# Nanobody changes against a polymerase beta nucleotidyltransferase domain

The target was a polymerase beta nucleotidyltransferase domain-containing protein from Thermoproteota.

Target sequence: MDKGIYDCFRSIASKYGLRYLVVYGSHAGGYAGPHSDYDVAVKAGRNLSLVERGLILSMLEKCAGRRVDLLVIDDWNPIAVWEALSNGDLIYYCGRECLNEYYEDLAKAIDEVADLEPLIKLFRREMHYALTRSGGKNF

Starting nanobody, numbered sequentially along the chain: QVQLQESGGGLVQPGGSLRLSCAASGTTVSSNPMGWYRQAPGKERELVASITSNGITNYAESVEGRFTISRDNVKNTLYLQMNSLKPEDTAMYYCRDYRTFSWGQGTQVTVSS

Predicted starting complex, target first:
């Protein structure tokens, strides 16, 4: 387990007043390779400036000793939010209000994705059909 | 295919206890964030208990100290232990897997004298 790295991430989350922090992807799933990036999602509860995002990212990378892919939940892409919150480990939250917010965000994200799911299936089918007709013939 | 099947509901007197079960297939209870919701007639469905992928639990204020969410990874089953039941707990109870879009059919809990 990446306990030392996670303690470092918690310190950064506290320093910047983040509401919650989730580690997801291969490190949360236990299949990380020696070169795998960390996938980290954060909720700030406010608009983070580009400078703040860069500072948070830099500090997380210093903690991890490797590249970190940072998702800012506040930007609200429901597919990305759902993937991060449903696949990841919640390792920091600023008390009960922020834990409630994590579950509210997760529920909102999956509900929005569920509304889109029939369209996503149709799009994937059309894309697969298009790629099979074109790509298979161009070799 | 994901299936969630709730069971364990019934009629109970105030102060009694029930344990709800949610048997899952096509998904993994042990590693997914999961929740129990309830819905009384004419009311919105509300979250009453939840557990994160890494085991952090949370409860609605109205059930704190009386309800306990847990899971059995061998049986791939989510539980809700409900103690000190009140008439206000009367509702249809649903489990939810936040990794999937499906809800179960629910199990009715009725608390009345």

All structures and binding effects described here were computed, not measured.

## Mutant 1: p.Arg96Lys and p.Thr100Asn

In the binder's CDR3, Arg96 formed a salt bridge with target Asp111, and Thr100 grazed target Ile110. Changing both was predicted to be strongly deleterious, so the starting sequence remained the working design. No reliable binding pose emerged. Lysine keeps the charge but may have lacked the reach for Asp111, although Asn100 could also have been responsible.

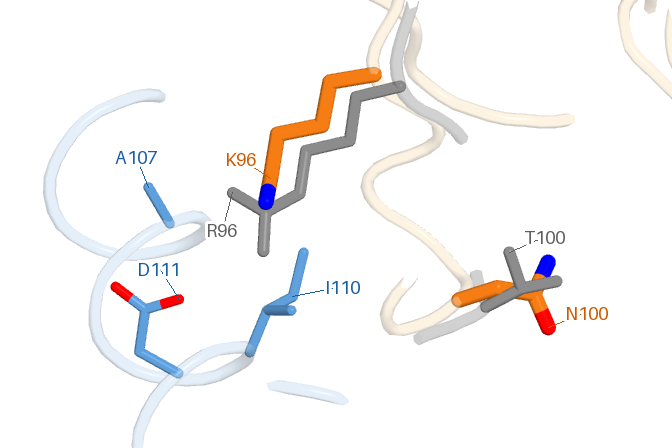
The p.Arg96Lys and p.Thr100Asn changes, with old side chains in gray, new ones in orange, and target Ala107, Ile110 and Asp111 in blue. These views use one predicted model apiece and draw its polar contacts as dashes; the text follows the consensus of the predictions, so the two can differ.

## Mutant 2: p.Thr52Ile and p.Tyr98Ile

Thr52 in CDR2 lay against target Leu90, Tyr102 and Tyr103, with a backbone hydrogen bond to the last. Tyr98 in CDR3 contacted target Tyr103, Leu106 and Ala107, and its backbone bonded to Trp82. The pair was predicted to be highly deleterious, and the complex could not be modelled confidently. Losing an aromatic ring from the target's helix was one plausible cause.

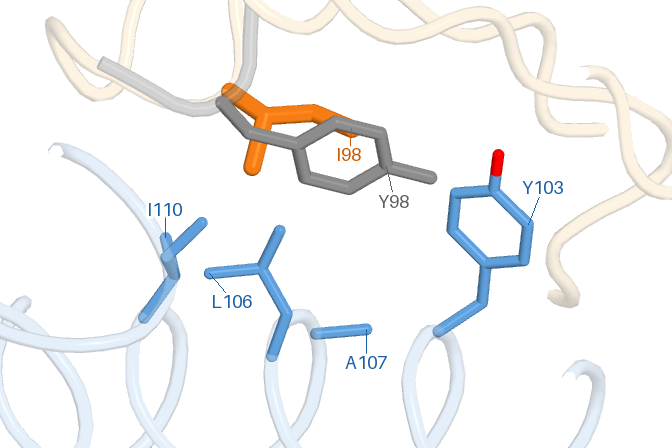
The p.Tyr98Ile change beside target Tyr103, Leu106, Ala107 and Ile110.

## Mutant 3: p.Asn58Thr and p.Arg99Met

CDR2's Asn58 touched target Leu99 and Tyr103 and hydrogen-bonded to Asn100. CDR3's Arg99 made a salt bridge with target Glu83, rested on Ser86 and Asn87, and hydrogen-bonded to Asn87. A severely deleterious effect was predicted, with no dependable pose. Methionine cannot form a salt bridge and threonine is shorter than asparagine, so either polar link may have been missed.

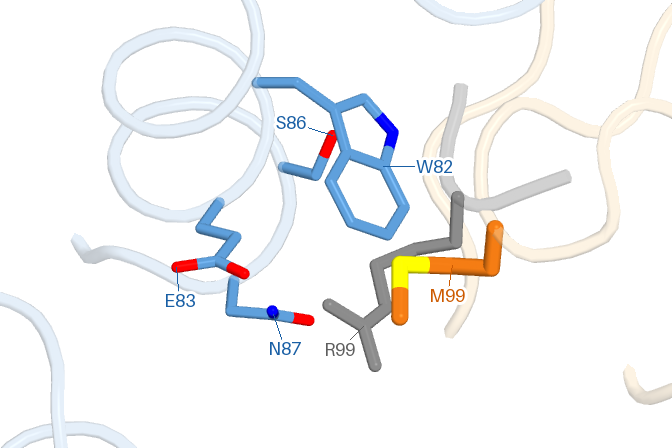
Target Trp82, Glu83, Ser86 and Asn87 around p.Arg99Met.

## Mutant 4: p.Ser53Tyr and p.Asn54Lys

In CDR2, Ser53 hydrogen-bonded to target Asp89 and the Gly88 backbone, while Asn54 touched target Asp89 and bonded to the Leu90 backbone. This mutant was predicted to be strongly deleterious. Its placement on the target was uncertain, but the new side chains may together have disrupted the hydrogen bonding along the target's strand.

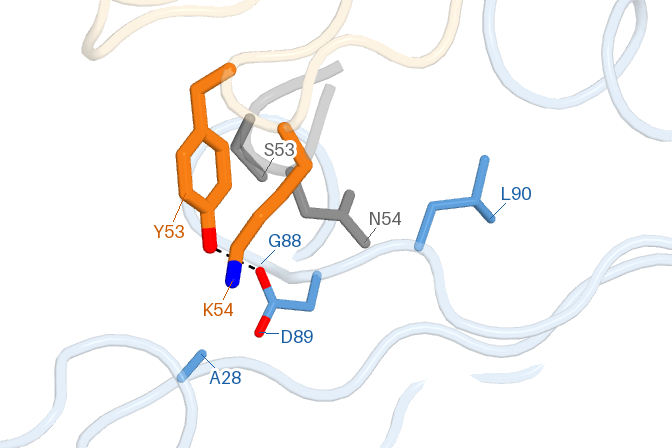
The p.Ser53Tyr and p.Asn54Lys changes near target Ala28, Gly88, Asp89 and Leu90.

## Mutant 5: p.Thr100Ile and p.Phe101Tyr

Within CDR3, Thr100 only brushed target Ile110, whereas Phe101 sat among target Trp82, Ile110, Val113, Ala114 and Glu117. The changes were predicted to be beneficial, and both entered the working design.

Ile100 remained peripheral. Tyr101 kept the ring's contacts and added a hydrogen bond to target Glu117, although binder Thr52 and Asn58 lost their packing against target Tyr102 and Tyr103, respectively. A hydroxyl may have suited the acidic rim of this hydrophobic patch, but neither change was tested alone.

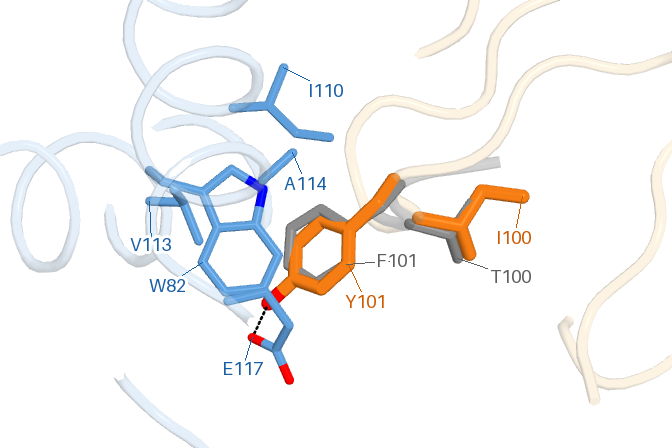
The p.Phe101Tyr and p.Thr100Ile changes with target Trp82, Ile110, Val113, Ala114 and Glu117.

## Mutant 6: p.Tyr101Lys

The binder's new Tyr101 covered the patch around target Trp82 and hydrogen-bonded to Glu117. Lysine in its place was predicted to be deleterious. It still reached target Ile110, Val113, Ala114 and Glu117, but lost Trp82 and the hydrogen bond without forming a salt bridge. Framework Leu47 also parted from target Tyr103. The patch appeared to favor a flat ring over a flexible, charged chain.

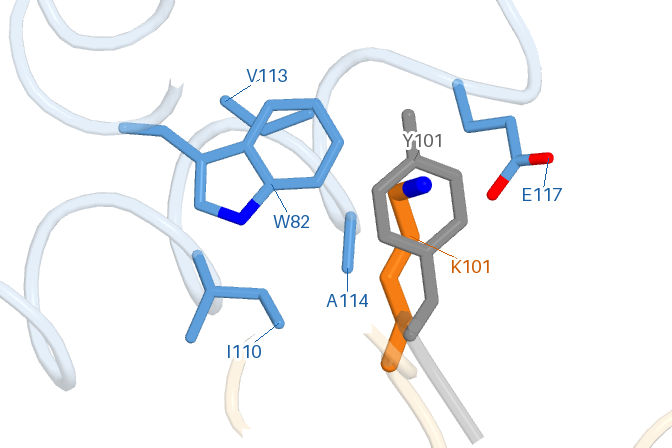
Target Trp82, Ile110, Val113, Ala114 and Glu117 around p.Tyr101Lys.

## Mutant 7: p.Pro33Lys and p.Ser50Leu

Pro33 in CDR1 rested against target Ser86 and Leu106, and Ser50 in CDR2 against target Tyr103. The predicted effect was severely deleterious, and no trustworthy pose was obtained. Both changes lengthened compact side chains, which may have crowded the target's helix.

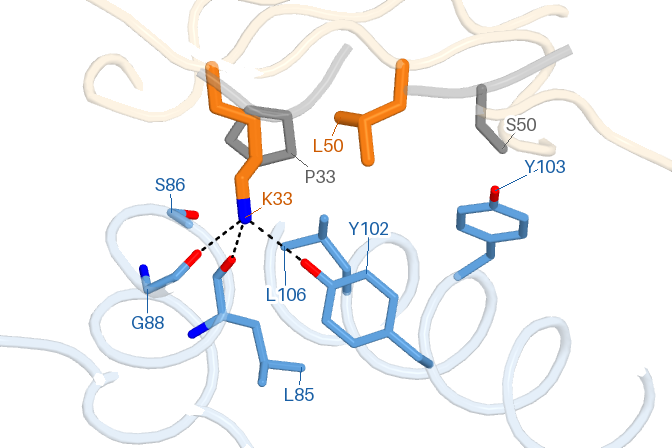
The p.Pro33Lys and p.Ser50Leu changes near target Ser86, Tyr102, Tyr103 and Leu106.

## Mutant 8: p.Ser53Arg and p.Tyr101Phe

CDR2's Ser53 hydrogen-bonded to target Gly88 and Asp89, and CDR3's Tyr101 to target Glu117 at the edge of the hydrophobic patch. Together the changes were predicted to be beneficial. The working design now carried Arg53 and Ile100, with Phe101 restored.

Arg53 formed a salt bridge with target Asp89 and a hydrogen bond to the Ala28 backbone. Phe101 kept the ring packing but gave up the hydrogen bond. Target Tyr103 regained contact with binder Asn58 while losing it with Ile51 and Tyr98. The new charge pair may explain the gain, though it was not isolated. The hydroxyl at 101 was evidently dispensable in this combination.

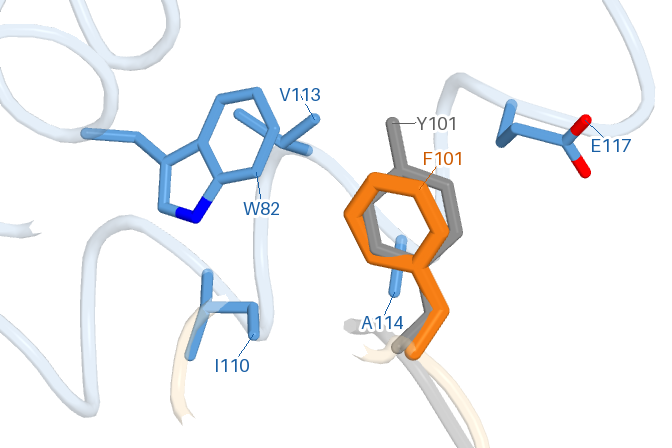
The p.Tyr101Phe change among target Trp82, Ile110, Val113, Ala114 and Glu117.

## Mutant 9: p.Ile56Val and p.Arg96Leu

Ile56 in CDR2 nestled against target Leu90, Tyr93 and Leu99, with a backbone bond to Tyr103, while binder Arg96 paired with target Asp111. The mutant was predicted to be highly deleterious.

Val56 kept the same partners, but Leu96 found no steady contact and the pose shifted. Binder Tyr98 lost target Ala107, and Phe101 lost target Ala114 and Glu117. Taken with mutant 1, this suggested that the arginine's salt bridge held CDR3 in place, although both mutants carried a second change.

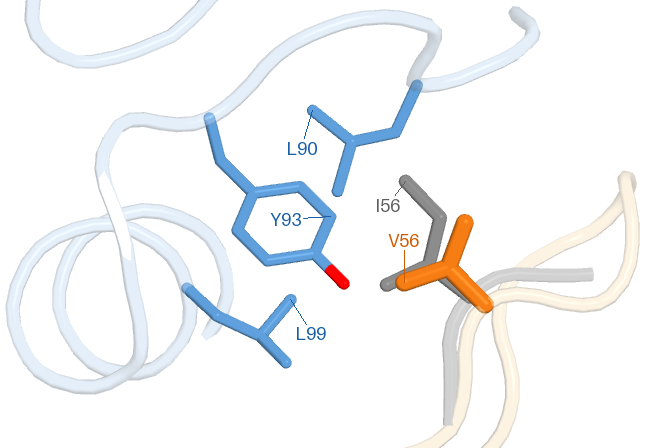
The p.Ile56Val change beside target Leu90, Tyr93 and Leu99, with the old binder laid onto the new pose.

## Mutant 10: p.Pro33Thr

CDR1's Pro33 contacted target Ser86 and Leu106. Threonine here was predicted to be deleterious. Yet it hydrogen-bonded to target Tyr102 and the Leu85 and Ser86 backbones and touched Tyr103 and Leu106, while binder Arg53 gained contact with target Asn87 and Gly88. These contacts did not explain the result; proline's rigidity may have mattered more.

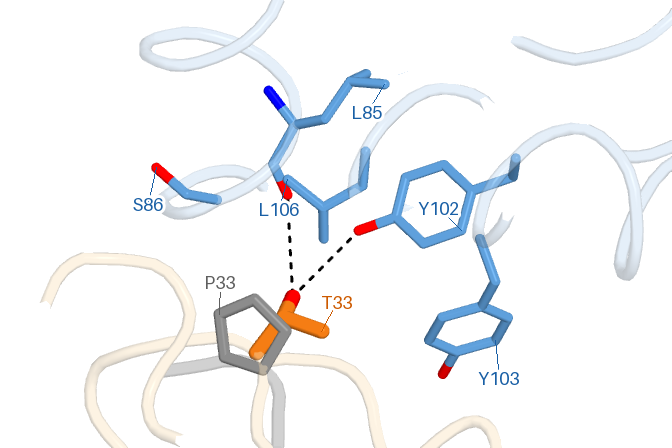
Target Leu85, Ser86, Tyr102, Tyr103 and Leu106 around p.Pro33Thr.

## Mutant 11: p.Asn58Ile and p.Arg99Ala

Asn58 in CDR2 hydrogen-bonded to target Asn100. Arg99 in CDR3 lay along target Trp82, paired with Glu83 and hydrogen-bonded to Ser86 and Asn87. A deleterious effect was predicted for their replacement.

Ile58 touched target Leu99, Asn100 and Tyr103 without the hydrogen bond, and Ala99 scarcely reached target Trp82 and Ile110. Contacts gained elsewhere with target Tyr103 and Asn87 apparently could not offset the lost polar interactions.

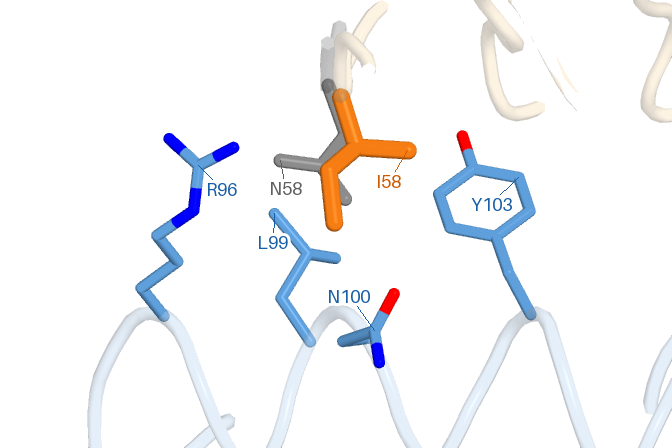
The p.Asn58Ile change beside target Arg96, Leu99, Asn100 and Tyr103.

## Mutant 12: p.Thr52Ile and p.Arg99Lys

CDR2's Thr52 sat against target Tyr102 and Tyr103, while CDR3's Arg99 engaged target Trp82, Glu83, Ser86 and Asn87. This combination was predicted to be deleterious.

Ile52 kept its contacts and added target Leu90, but neighboring binder residues 54, 56 and 58 each lost some packing. Lys99 retained only contact with target Ser86 and a hydrogen bond to Asn87. Positive charge alone did not preserve the salt bridge, suggesting a role for arginine's broad guanidinium group, though the CDR2 disturbance may have contributed.

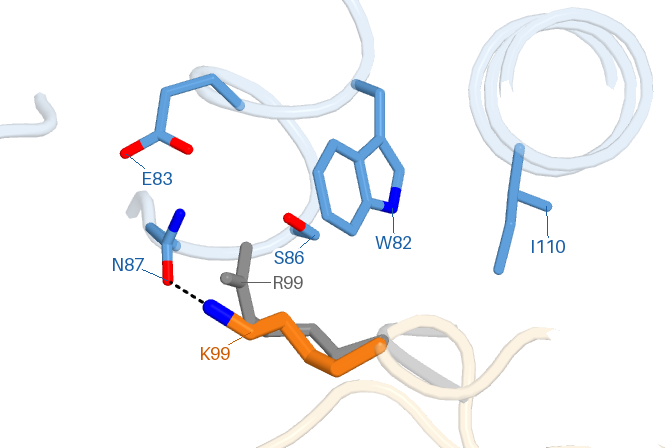
The p.Arg99Lys change with target Trp82, Glu83, Ser86, Asn87 and Ile110.

## Mutant 13: p.Ser50Ile

Ser50 in CDR2 touched target Tyr103. Exchanging it for isoleucine was predicted to be deleterious. Ile50 still met the tyrosine, but binder Thr52 lost its backbone hydrogen bond to it, even as contacts formed elsewhere with target Asn87 and Ile110. The branched side chain probably crowded Tyr103, as leucine may have done in mutant 7.

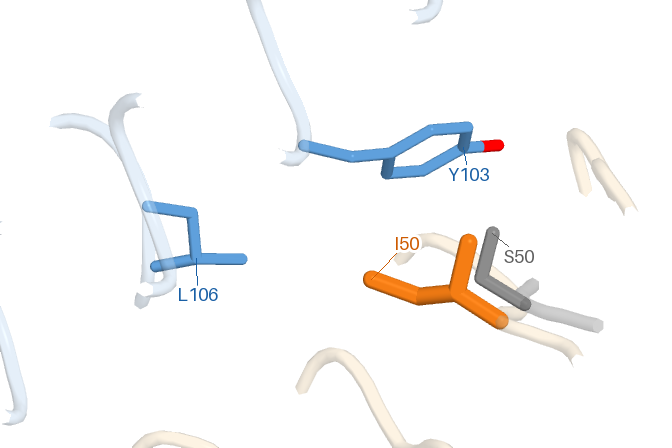
The p.Ser50Ile change next to target Tyr103 and Leu106.

## Mutant 14: p.Asn54Leu and p.Phe101Ser

Asn54 in CDR2 touched target Asp89 and bonded to the Leu90 backbone, and Phe101 in CDR3 covered the patch at target Trp82. The pair was predicted to be deleterious.

Leu54 contacted target Met1 and Asp89 but made no hydrogen bond, and binder Ile56 lost target Leu90. Ser101 reached only target Ile110 and Ala114. The missing bond, the missing ring or both could account for the decline.

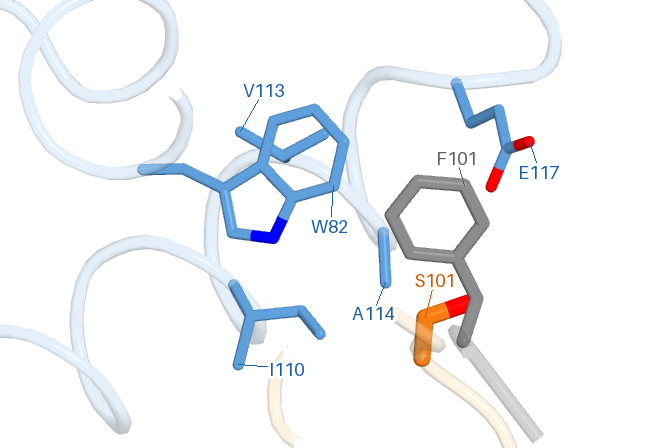
Target Trp82, Ile110, Val113, Ala114 and Glu117 around p.Phe101Ser.

## Mutant 15: p.Asn54Val and p.Tyr59Asp

In CDR2, Asn54 bonded to the backbone of target Leu90, and Tyr59 used its own backbone to bond to target Arg96. The predicted effect of changing them was deleterious.

Val54 merely grazed target Asp89, and binder Ile56 again lost target Leu90. Asp59 kept the backbone bond and formed a salt bridge with target Arg96, but framework Glu64 lost its bridge to that residue. Trading one charge pair for another probably did little to repay the loss at position 54.

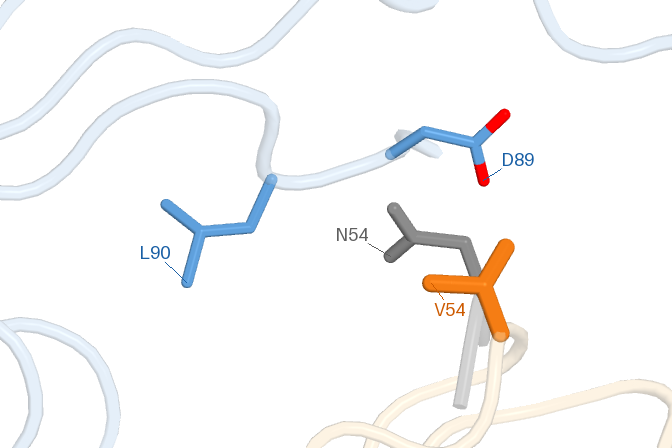
The p.Asn54Val change beside target Asp89 and Leu90.

## Mutant 16: p.Asn58Val and p.Tyr98Ile

CDR2's Asn58 contacted target Leu99, Asn100 and Tyr103. CDR3's Tyr98 lay on target Leu106 and Ala107, with a backbone bond to Trp82. The mutant was predicted to be strongly deleterious and yielded no credible pose. Both mutants carrying Ile98 fared this way, which pointed to a need for the ring without proving it.

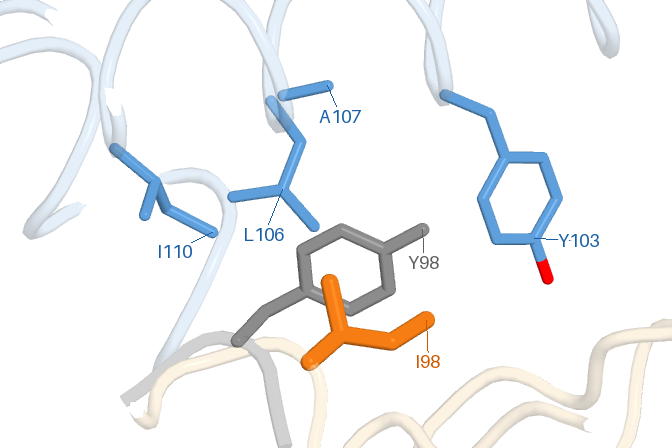
Target Tyr103, Leu106, Ala107 and Ile110 around p.Tyr98Ile.

## Mutant 17: p.Ser50Gly

This change removed the side chain of CDR2's Ser50, which rested against target Tyr103. It was predicted to be beneficial and joined the working design. The backbones of binder Gly50 and Ile51 both now hydrogen-bonded to that tyrosine. Glycine probably let it approach the main chain more closely, consistent with the poorer predictions for leucine and isoleucine here.

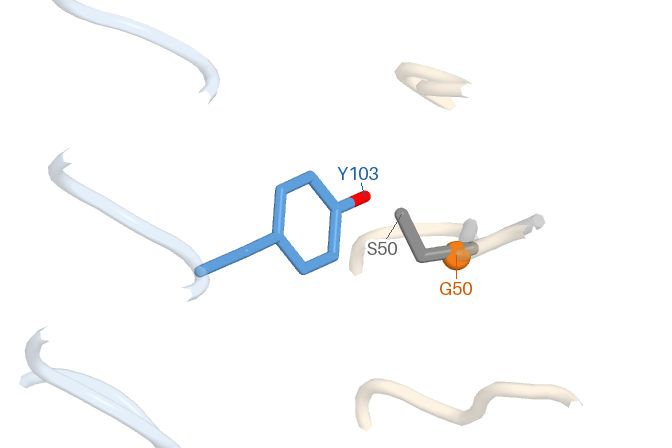
The p.Ser50Gly change next to target Tyr103.

## The final design

Mutant 17 was the best design overall. Relative to the start it carried p.Ser50Gly, p.Ser53Arg and p.Thr100Ile, a combination predicted to be strongly beneficial, with a confidently modelled interface. Of these, only p.Ser50Gly was tested alone.

Final sequence: QVQLQESGGGLVQPGGSLRLSCAASGTTVSSNPMGWYRQAPGKERELVAGITRNGITNYAESVEGRFTISRDNVKNTLYLQMNSLKPEDTAMYYCRDYRIFSWGQGTQVTVSS

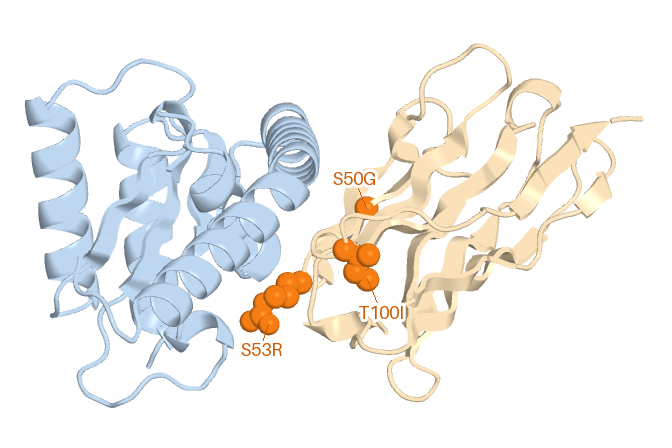
The final complex, with the target in pale blue, the binder in pale orange, and side chains that differ from the start as orange spheres.

## What this target wants from a binder

In CDR2, the predictions favored leaving room for target Tyr103 to bond to the binder's backbone, with glycine at 50 giving the clearest evidence. They also favored Arg53 opposite target Asp89, hydrogen-bonding asparagines at 54 and 58, and retention of the packing by Thr52 and Ile56. In CDR1, proline was preferred at 33.

In CDR3, the favored designs kept Arg96 and Arg99 for salt bridges with target Asp111 and Glu83, and Tyr98 over target Leu106 and Ala107. At 101 they kept phenylalanine or tyrosine on the hydrophobic patch by target Trp82, while position 100 remained peripheral. Most of these preferences were inferred from paired changes.

The predictions argued against bulk at binder position 50, aliphatic replacements for the asparagines, loss of either aromatic ring, and substitution of either CDR3 arginine, even by lysine. Extra contacts alone, as with Thr33, did not ensure better predicted binding.